# An antibody Fv against a charged helix and its neighboring strand

The surface covered by this antibody Fv belongs to an isochorismatase family protein from Hyphomicrobiales. It consists of a helix rich in charged side chains, more of them basic than acidic, and an adjoining strand and loops that expose valine and phenylalanine. All structures and binding effects described here are predicted by computation, not measured in a laboratory.

Target sequence: MSLPTKLVVVMAFDLADNGELAPAFDAVQFDSEERALRSARDLSRKHHGVIAWSRDAEPNIGEYGPPTTIFQSGEIPDME

Starting Fv: VH: QVQLTESGPGLVAPSQSLSITCTVSGFSLDSFDMHWVRQPPGKGLEWLVVIEDDDKKYYNSALKSRLSISKDNSKSQVFLKMNSLQTDDTAMYYCARDDDLQYWGQGTTLTVSS VL: DIELTQSPATLSVTPGDSVSLSCRASQSIYNNLHWYQQKSHESPRLLIKYGVIKDSGIPSRFSGSGSGTDFTLSINSVETEDFGMYFCQQDSRDVYTFGGGTKLEIK

Computed backbone of the complex, before any changes:
Amino acid sequence: MSLPTKLVVVMAFDLADNGELAPAFDAVQFDSEERALRSARDLSRKHHGVIAWSRDAEPNIGEYGPPTTIFQSGEIPDME
Amino acid sequence: QVQLTESGPGLVAPSQSLSITCTVSGFSLDSFDMHWVRQPPGKGLEWLVVIEDDDKKYYNSALKSRLSISKDNSKSQVFLKMNSLQTDDTAMYYCARDDDLQYWGQGTTLTVSS
Amino acid sequence: DIELTQSPATLSVTPGDSVSLSCRASQSIYNNLHWYQQKSHESPRLLIKYGVIKDSGIPSRFSGSGSGTDFTLSINSVETEDFGMYFCQQDSRDVYTFGGGTKLEIK
């Protein structure tokens, strides 16, 4: 019996020269929401916008639950 | 701008406790994470502990029972306390800021010797 | 705790050579790896964050690659100022760890 895992992600965004939001780097994944929150708080002092989110996941079969926002600061793109 | 300066006793005897201080300027300890890292002579870097901007603390697993960390925002100081010192605790001790350890102090040497 | 294994332990090169330094993690750390340079008698200096992103002011000859468990720091055309120690460090877990380091020395 396998247990569901969580996909936990932090993303950061800066304003490009043209004024549009662009990712500061590729999304960073963590194995816990607590670690992701630490990272997101640290990054929020250095970037224009930051979001941390999680969802339940079964990556082997591609099933994902709904996303839950853990942390949000500044401006982020629409994440629908 | 951002400056980190470590200070400590230099020489201590085995089995004693010590406190090492990191004095910071150019930023508030309420807004940034602070780390301690040590380096024995001729050896690599060993991460010791972090105190986050919200006072949460995380410790090196092997040293947790001997370490404590605290800060005083009004003095812009972070304190590392280490109990039950042994000769292999001899090292350069650095404080650093942020999770990616972007800012480092110059370090302070601790020698543990009879 | 996550073990980081750096190899080789020592690289002896002539200025102008291109080199690659390896860091392997005992478990996936995604892209949560940082590289530091430490010259003799100096504090460490952040070079690369999140595996691939150069810190401000780092020369273009430095680049990082990799994710998951296998990471590489590359120096294209080593300069005399580049000799020293290089460390990798992960912050994927609550307990941070460093690799053992690679010494870059003149041949």
């Amino acid at each position: 019996m396998s247990l569901p895992t969580k996909l936990v992600v932090v993303m950061a965004f800066d304003l490009a020269d043209n004024g549009e939001l662009a990712p500061a780097f590729d999304a960073v994944q963590f194995d816990s929401e607590e670690r992701a929150l630490r990272s997101a708080r640290d990054l929020s002092r250095k970037h224009h916008g930051v979001i941390a989110w999680s969802r339940d996941a079964e990556p082997n079969i591609g099933e994902y639950g709904p996303p839950t926002t853990i942390f949000q600061s500044g401006e982020i793109p629409d994440m629908e | 701008q951002v400056q980190l300066t470590e200070s400590g006793p230099g020489l201590v005897a085995p089995s004693q406790s010590l406190s090492i201080t990191c004095t910071v300027s150019g930023f508030s300890l309420d807004s940034f994470d602070m780390h301690w890292v040590r380096q024995p002579p001729g050896k690599g870097l060993e991460w010791l502990v972090v105190i986050e901007d919200d006072d949460k603390k995380y410790y090196n697993s092997a040293l947790k029972s001997r370490l404590s960390i605290s800060k005083d925002n009004s003095k812009s100081q972070v304190f590392l306390k280490m109990n039950s010192l042994q000769t292999d605790d001899t090292a350069m001790y650095y404080c650093a800021r942020d999770d990616d350890l972007q800012y480092w102090g110059q370090g302070t040497t601790l020698t543990v010797s009879s | 705790d996550i073990e980081l294994t750096q190899s080789p332990a020592t690289l002896s090169v002539t200025p102008g050579d291109s080199v690659s330094l390896s860091c392997r993690a005992s478990q996936s750390i995604y892209n949560n790896l940082h590289w530091y340079q430490q010259k003799s008698h100096e504090s460490p200096r952040l070079l690369i964050k999140y595996g691939v992103i150069k810190d401000s002011g780092i020369p273009s000859r430095f680049s990082g690659s990799g994710s998951g468990t296998d990471f590489t720091l590359s120096i294209n055309s080593v300069e005399t100022e580049d000799f020293g120690m290089y460390f990798c460090q992960q912050d994927s877990r609550d307990v941070y760890t460093f690799g053992g380091g690679t010494k870059l020395e003149i041949k």

Binder residues carry the prefix HC (heavy chain) or LC (light chain), and residues without a prefix belong to the target. Numbering runs sequentially along each chain, without a standard antibody scheme. Each mutant is compared with its parent, the best design so far.

## The LC CDR3 edge

LC S92Q ranks about level with the starting design, which remains the parent. LC Ser92 only grazes target Phe30, Asp31 and Arg35. The Fv takes a different pose with glutamine, yet the longer side chain merely brushes Asp31 and finds no steady hydrogen-bond partner.

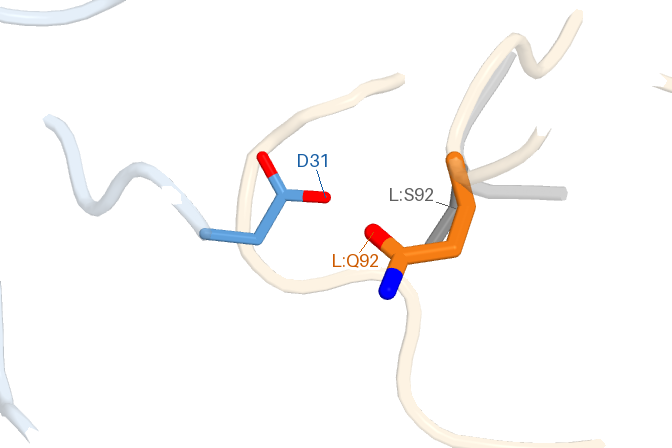
LC S92Q near target Asp31, with the parent overlaid on the new pose, the old side chain in gray, the new one in orange and the target residue in blue. Only one of the repeated predictions is pictured each time, with dashes for its possible hydrogen bonds; the text counts only contacts that most of the models share.

LC R93P leaves predicted binding essentially unchanged and is not kept. LC Arg93 lies against target Asp31 and forms a salt bridge with it, whereas proline, in a different pose, hardly reaches it. The ion pair appears dispensable, although the rearrangement may mask its loss.

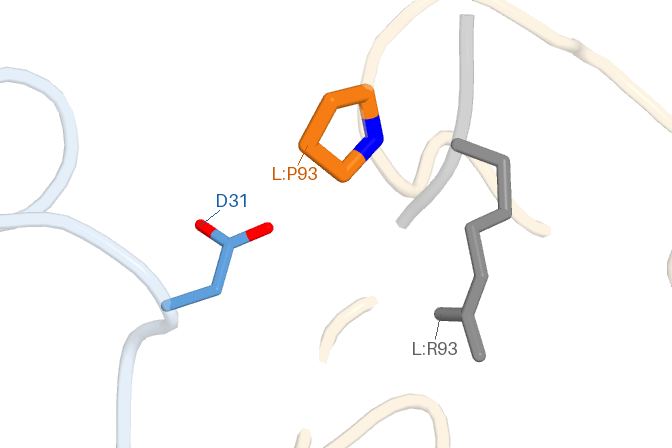
LC R93P beside target Asp31, with the parent overlaid on the new pose.

HC Y58A/LC S92G is neither favored nor disfavored by the calculation, so the parent stays. Alanine gives up the hydrogen bond from HC Tyr58 to Glu34, and glycine, like the serine before it, makes only glancing contact. As the pose shifts, the salt bridges from HC Asp53 to Arg45 and HC Asp54 to Arg41 disappear, while LC Tyr50 settles against Phe30. These changes may offset one another.

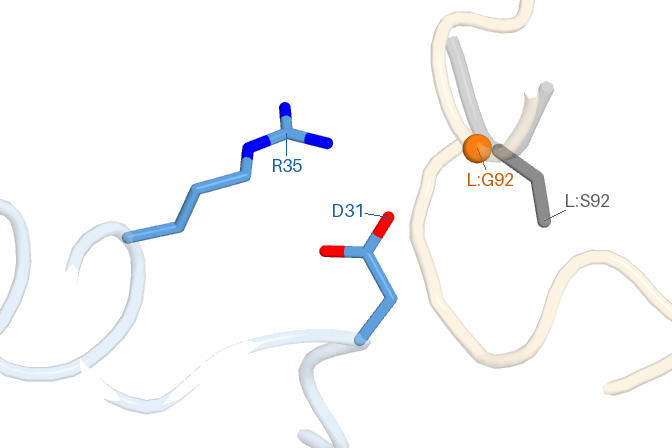
LC S92G near target Asp31 and Arg35, with the parent overlaid on the new pose.

## The CDR2 loops on strand and helix

LC V52F ranks higher and becomes the parent. Valine has no lasting contact with the target, but phenylalanine rests against Asp26 and Val28. The larger ring probably helps by covering nonpolar surface beyond valine's reach. Contacts also adjust along the helix, where HC Gln102 gains a hydrogen bond to Lys46 and HC Asp54 loses its bridge to Arg41.

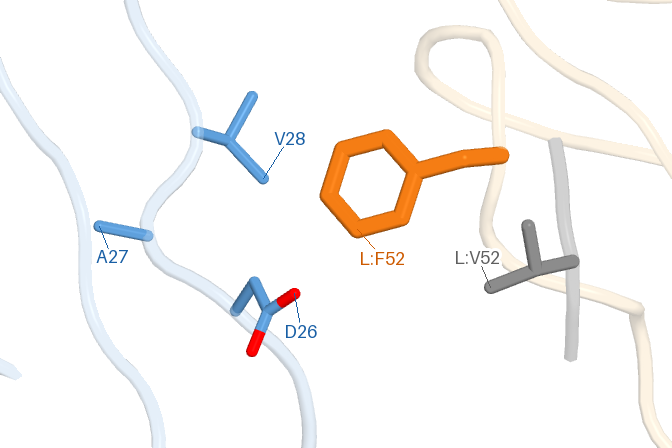
LC V52F with target Asp26, Ala27 and Val28.

With HC E52W/K56E, predicted binding is improved, and both swaps are carried forward. Tryptophan gives up the salt bridge from HC Glu52 to Arg38 but still lies against that arginine, a natural partner for an aromatic ring. HC Glu56 now supplies a bridge to Arg38, trading the lysine's pairing with Glu34 for a close approach of like charges. Surrounding Arg38 with both a ring and a carboxylate plausibly outweighs that cost, though neither swap is tested alone.

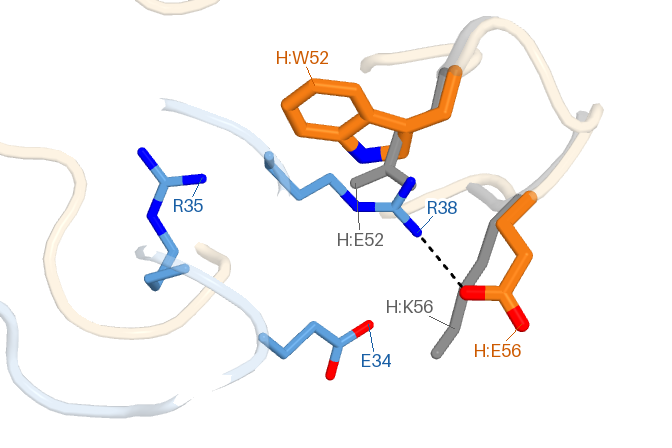
HC E52W/K56E with target Glu34, Arg35 and Arg38.

## HC CDR3 and the surrounding loops

HC D99K/LC D91Y ranks far worse and is dropped. In the parent, both aspartates form salt bridges with Arg35, and HC Asp99 also hydrogen-bonds to Ser39. The mutant sits in a different pose, with both new residues against Arg41 and the lysine paired with Asp42 but close to positively charged Arg38. Taking these acidic partners from Arg35 is a likely cause of the decline.

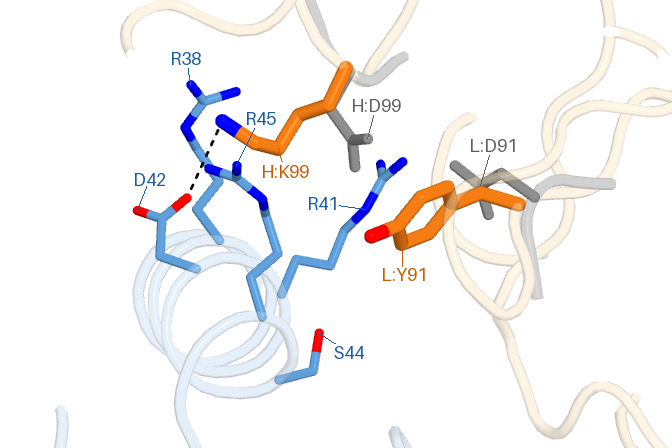
HC D99K/LC D91Y with target Arg38, Arg41, Asp42 and Arg45, the parent overlaid on the new pose.

The calculation strongly disfavors LC N31L/S92N, and the parent stands. LC Asn31 lies against Val28 and hydrogen-bonds to the backbone of Gln29 through both its own backbone and its side chain. Leucine retains only the Val28 contact, while LC Asn92 gains a hydrogen bond to target Asp31. Since the earlier mutants at LC 92 are neutral, the lost grip on the strand is the more likely explanation.

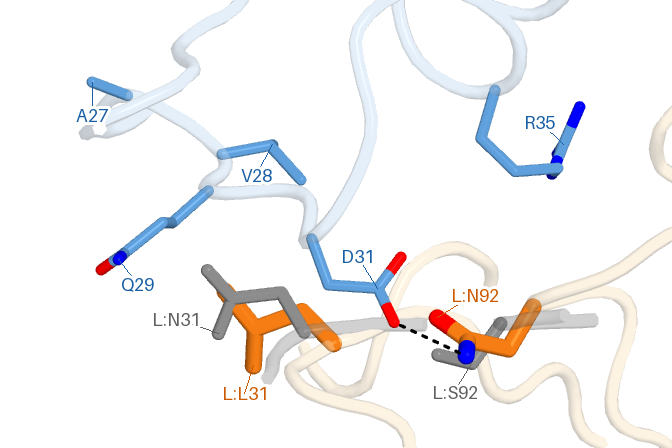
LC N31L/S92N with target Val28, Gln29, Asp31 and Arg35.

HC D98Y/LC N32D ranks about the same as the parent and is not retained. HC Asp98 forms salt bridges with Arg45 and Lys46, though it sits close to acidic Asp42; tyrosine makes no steady contact. LC Asp32 keeps the asparagine's contact with Phe30 and adds a bridge to Arg35, and HC Asp33 and HC Asp53 pick up Arg38. The new ion pairs may compensate for those lost.

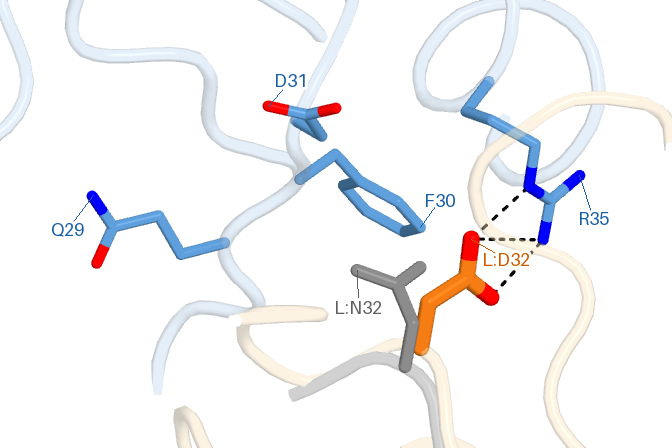
LC N32D with target Gln29, Phe30, Asp31 and Arg35.

For HC Y58I/D98Y, predicted binding is greatly reduced, and the mutant is set aside. Neither new side chain engages the target, so the hydrogen bond to Glu34 and the HC Asp98 bridges are gone. HC Asp99 also loses its hold on Arg35 and Ser39. Both positions tolerate replacement in other mutants, which suggests that the damage depends on the combination, perhaps through this disturbance of HC Asp99.

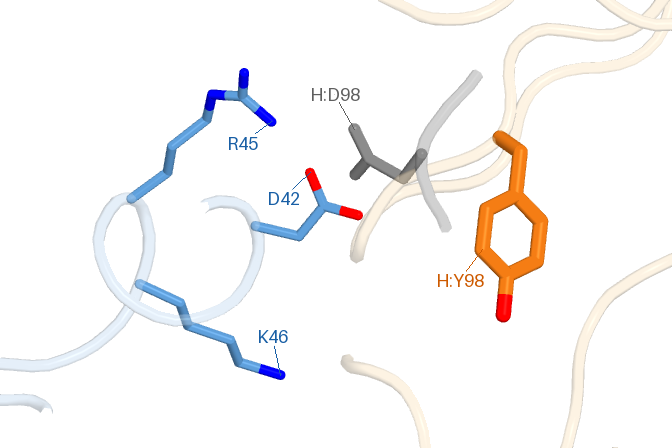
HC D98Y with target Asp42, Arg45 and Lys46.

HC D33R/LC Y96D ranks much lower and is discarded. Arginine turns the like-charge approach between HC Asp33 and Asp42 into a salt bridge, but brings positive charge near Arg35. LC Asp96 loses the tyrosine's faint contact with Arg35. The HC Asp99 bridge to Arg35 and the HC Tyr58 bond to Glu34 also vanish, so the new pairing seems to come at the expense of the wider network.

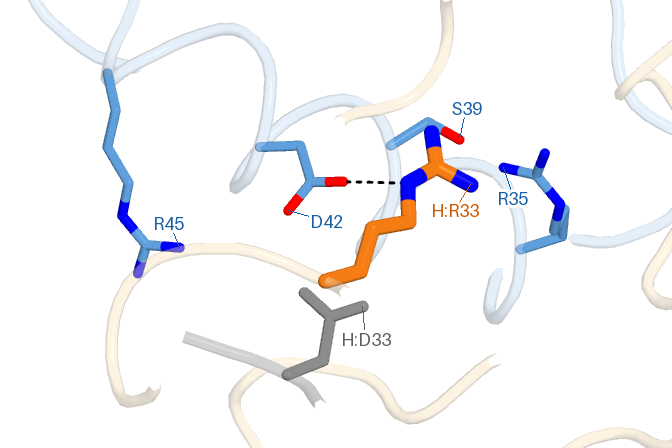
HC D33R with target Arg35, Ser39, Asp42 and Arg45.

HC D98Q/D99W is heavily disfavored by the calculation and goes no further. Glutamine finds no stable partner, and tryptophan simply leans on Asp42. The bridges from these positions to Arg35, Arg45 and Lys46 are lost, along with the bond to Ser39. New bridges to Arg38 elsewhere apparently cannot replace the negative charge in HC CDR3.

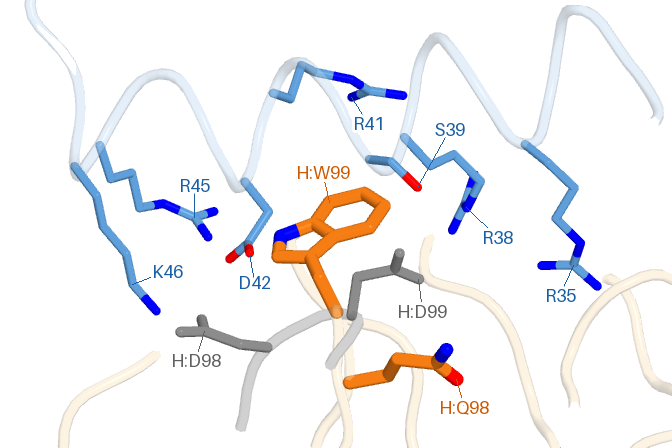
HC D98Q/D99W with target Arg35, Ser39, Asp42, Arg45 and Lys46.

## The CDR1 loops and their neighbors

HC S31D/LC N32S ranks better and becomes the parent. HC Asp31 keeps the backbone hydrogen bond that serine makes to Arg45, while LC Ser32 only skims Phe30, against which the asparagine rests. The contacts do not explain the gain. Added negative charge near the basic helix may help, but no new salt bridge appears, and neither swap can be credited separately.

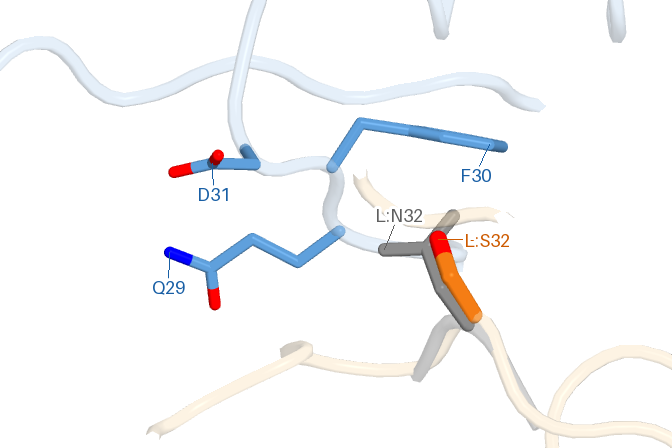
LC N32S with target Gln29, Phe30 and Asp31.

Predicted binding is about unchanged by HC F32Y/D53E, which is not adopted. Tyrosine lies against Arg45 just as phenylalanine does. Glutamate keeps the aspartate's bridge to Arg41 but not the one to Arg38. That loss may matter little because Arg38 has other acidic partners in HC CDR2.

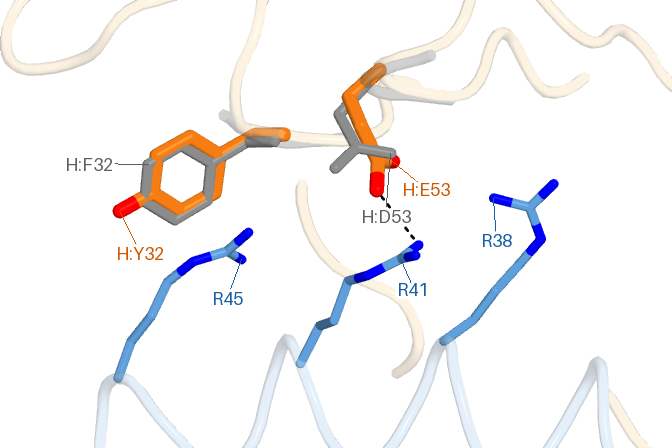
HC F32Y/D53E with target Arg38, Arg41 and Arg45.

LC F52L/R93Y ranks lower, leaving the parent in place. Leucine touches Val28 but loses the phenylalanine's contact with Asp26, and LC Tyr50 comes away from Val28. LC Tyr93 exchanges the salt bridge with target Asp31 for close contact and a backbone hydrogen bond. Given that LC R93P is tolerated and LC V52F is favored alone, reduced coverage at LC 52 is the likelier cause, though the pair does not isolate it.

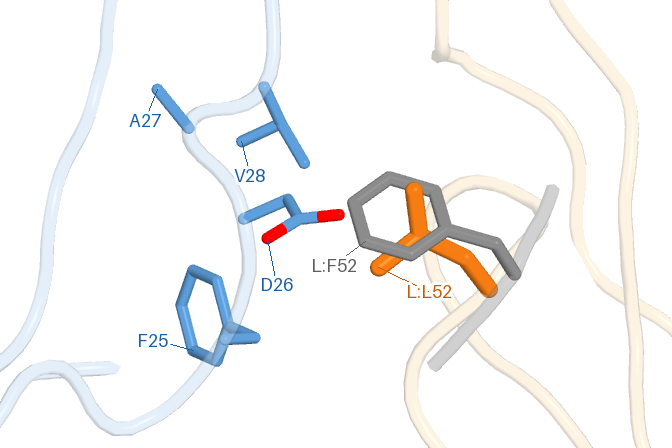
LC F52L with target Phe25, Asp26, Ala27 and Val28.

LC S32G ranks alongside the parent and is not carried forward. Serine's slight contact with Phe30 gives way to glycine's slight contact with Gln29, and LC Ser92 gains a hydrogen bond to target Asp31. The side chain of LC Ser32 seems to contribute little directly.

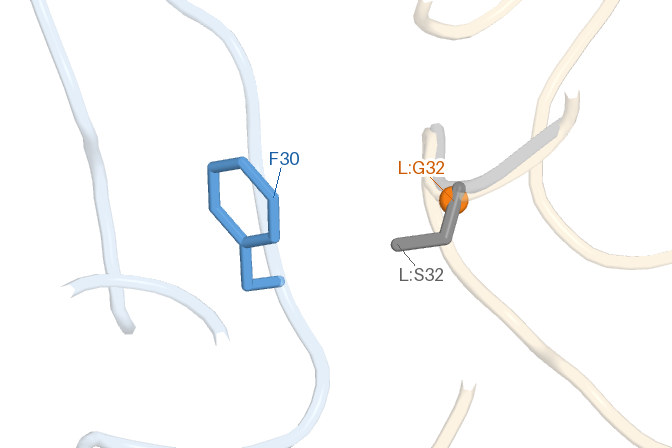
LC S32G beside target Phe30.

## The interface as a whole

The best design combines HC S31D/E52W/K56E with LC N32S/V52F, and its predicted binding is greatly improved over the start.

Final Fv: VH: QVQLTESGPGLVAPSQSLSITCTVSGFSLDDFDMHWVRQPPGKGLEWLVVIWDDDEKYYNSALKSRLSISKDNSKSQVFLKMNSLQTDDTAMYYCARDDDLQYWGQGTTLTVSS VL: DIELTQSPATLSVTPGDSVSLSCRASQSIYNSLHWYQQKSHESPRLLIKYGFIKDSGIPSRFSGSGSGTDFTLSINSVETEDFGMYFCQQDSRDVYTFGGGTKLEIK

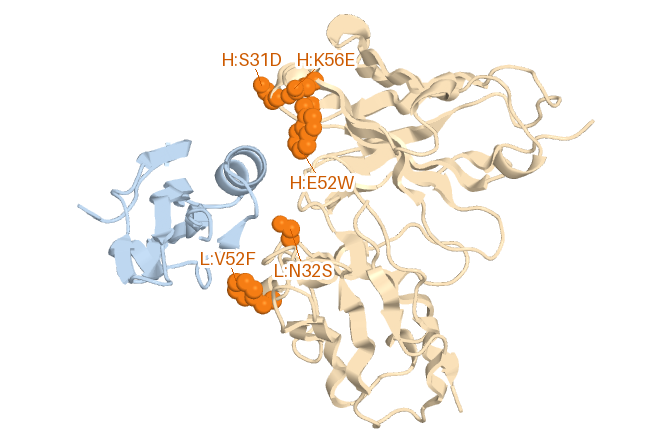
The final complex, with the target in pale blue, the binder in pale orange and side chains that differ from the start as orange spheres.

Along the helix, the predictions favor an acidic binder surface. HC Asp99 and LC Asp91 pair with Arg35, while HC Asp98 and HC Asp100 pair with Lys46. Around Arg38 and Arg41, the favored arrangement combines HC Trp52 with carboxylates at HC 53, 54 and 56. Either phenylalanine or tyrosine at HC 32 can lie against Arg45.

Along the strand, they favor an aromatic ring at LC 52 over Asp26 and Val28, with LC Tyr30 and LC Tyr50 covering the nearby surface and LC Asn31 hydrogen-bonding to the Gln29 backbone. A small residue suffices at LC 32, and LC 92 and 93 tolerate some variation.

The changes to avoid, as computed, are combinations that put positive charge at HC 33 or 99, strip the acids from HC 98 and 99 together, or sacrifice the hydrogen bonds of LC Asn31. The most consistent warning sign is loss of the salt bridge from HC Asp99 to Arg35, whether through direct replacement or through swaps nearby.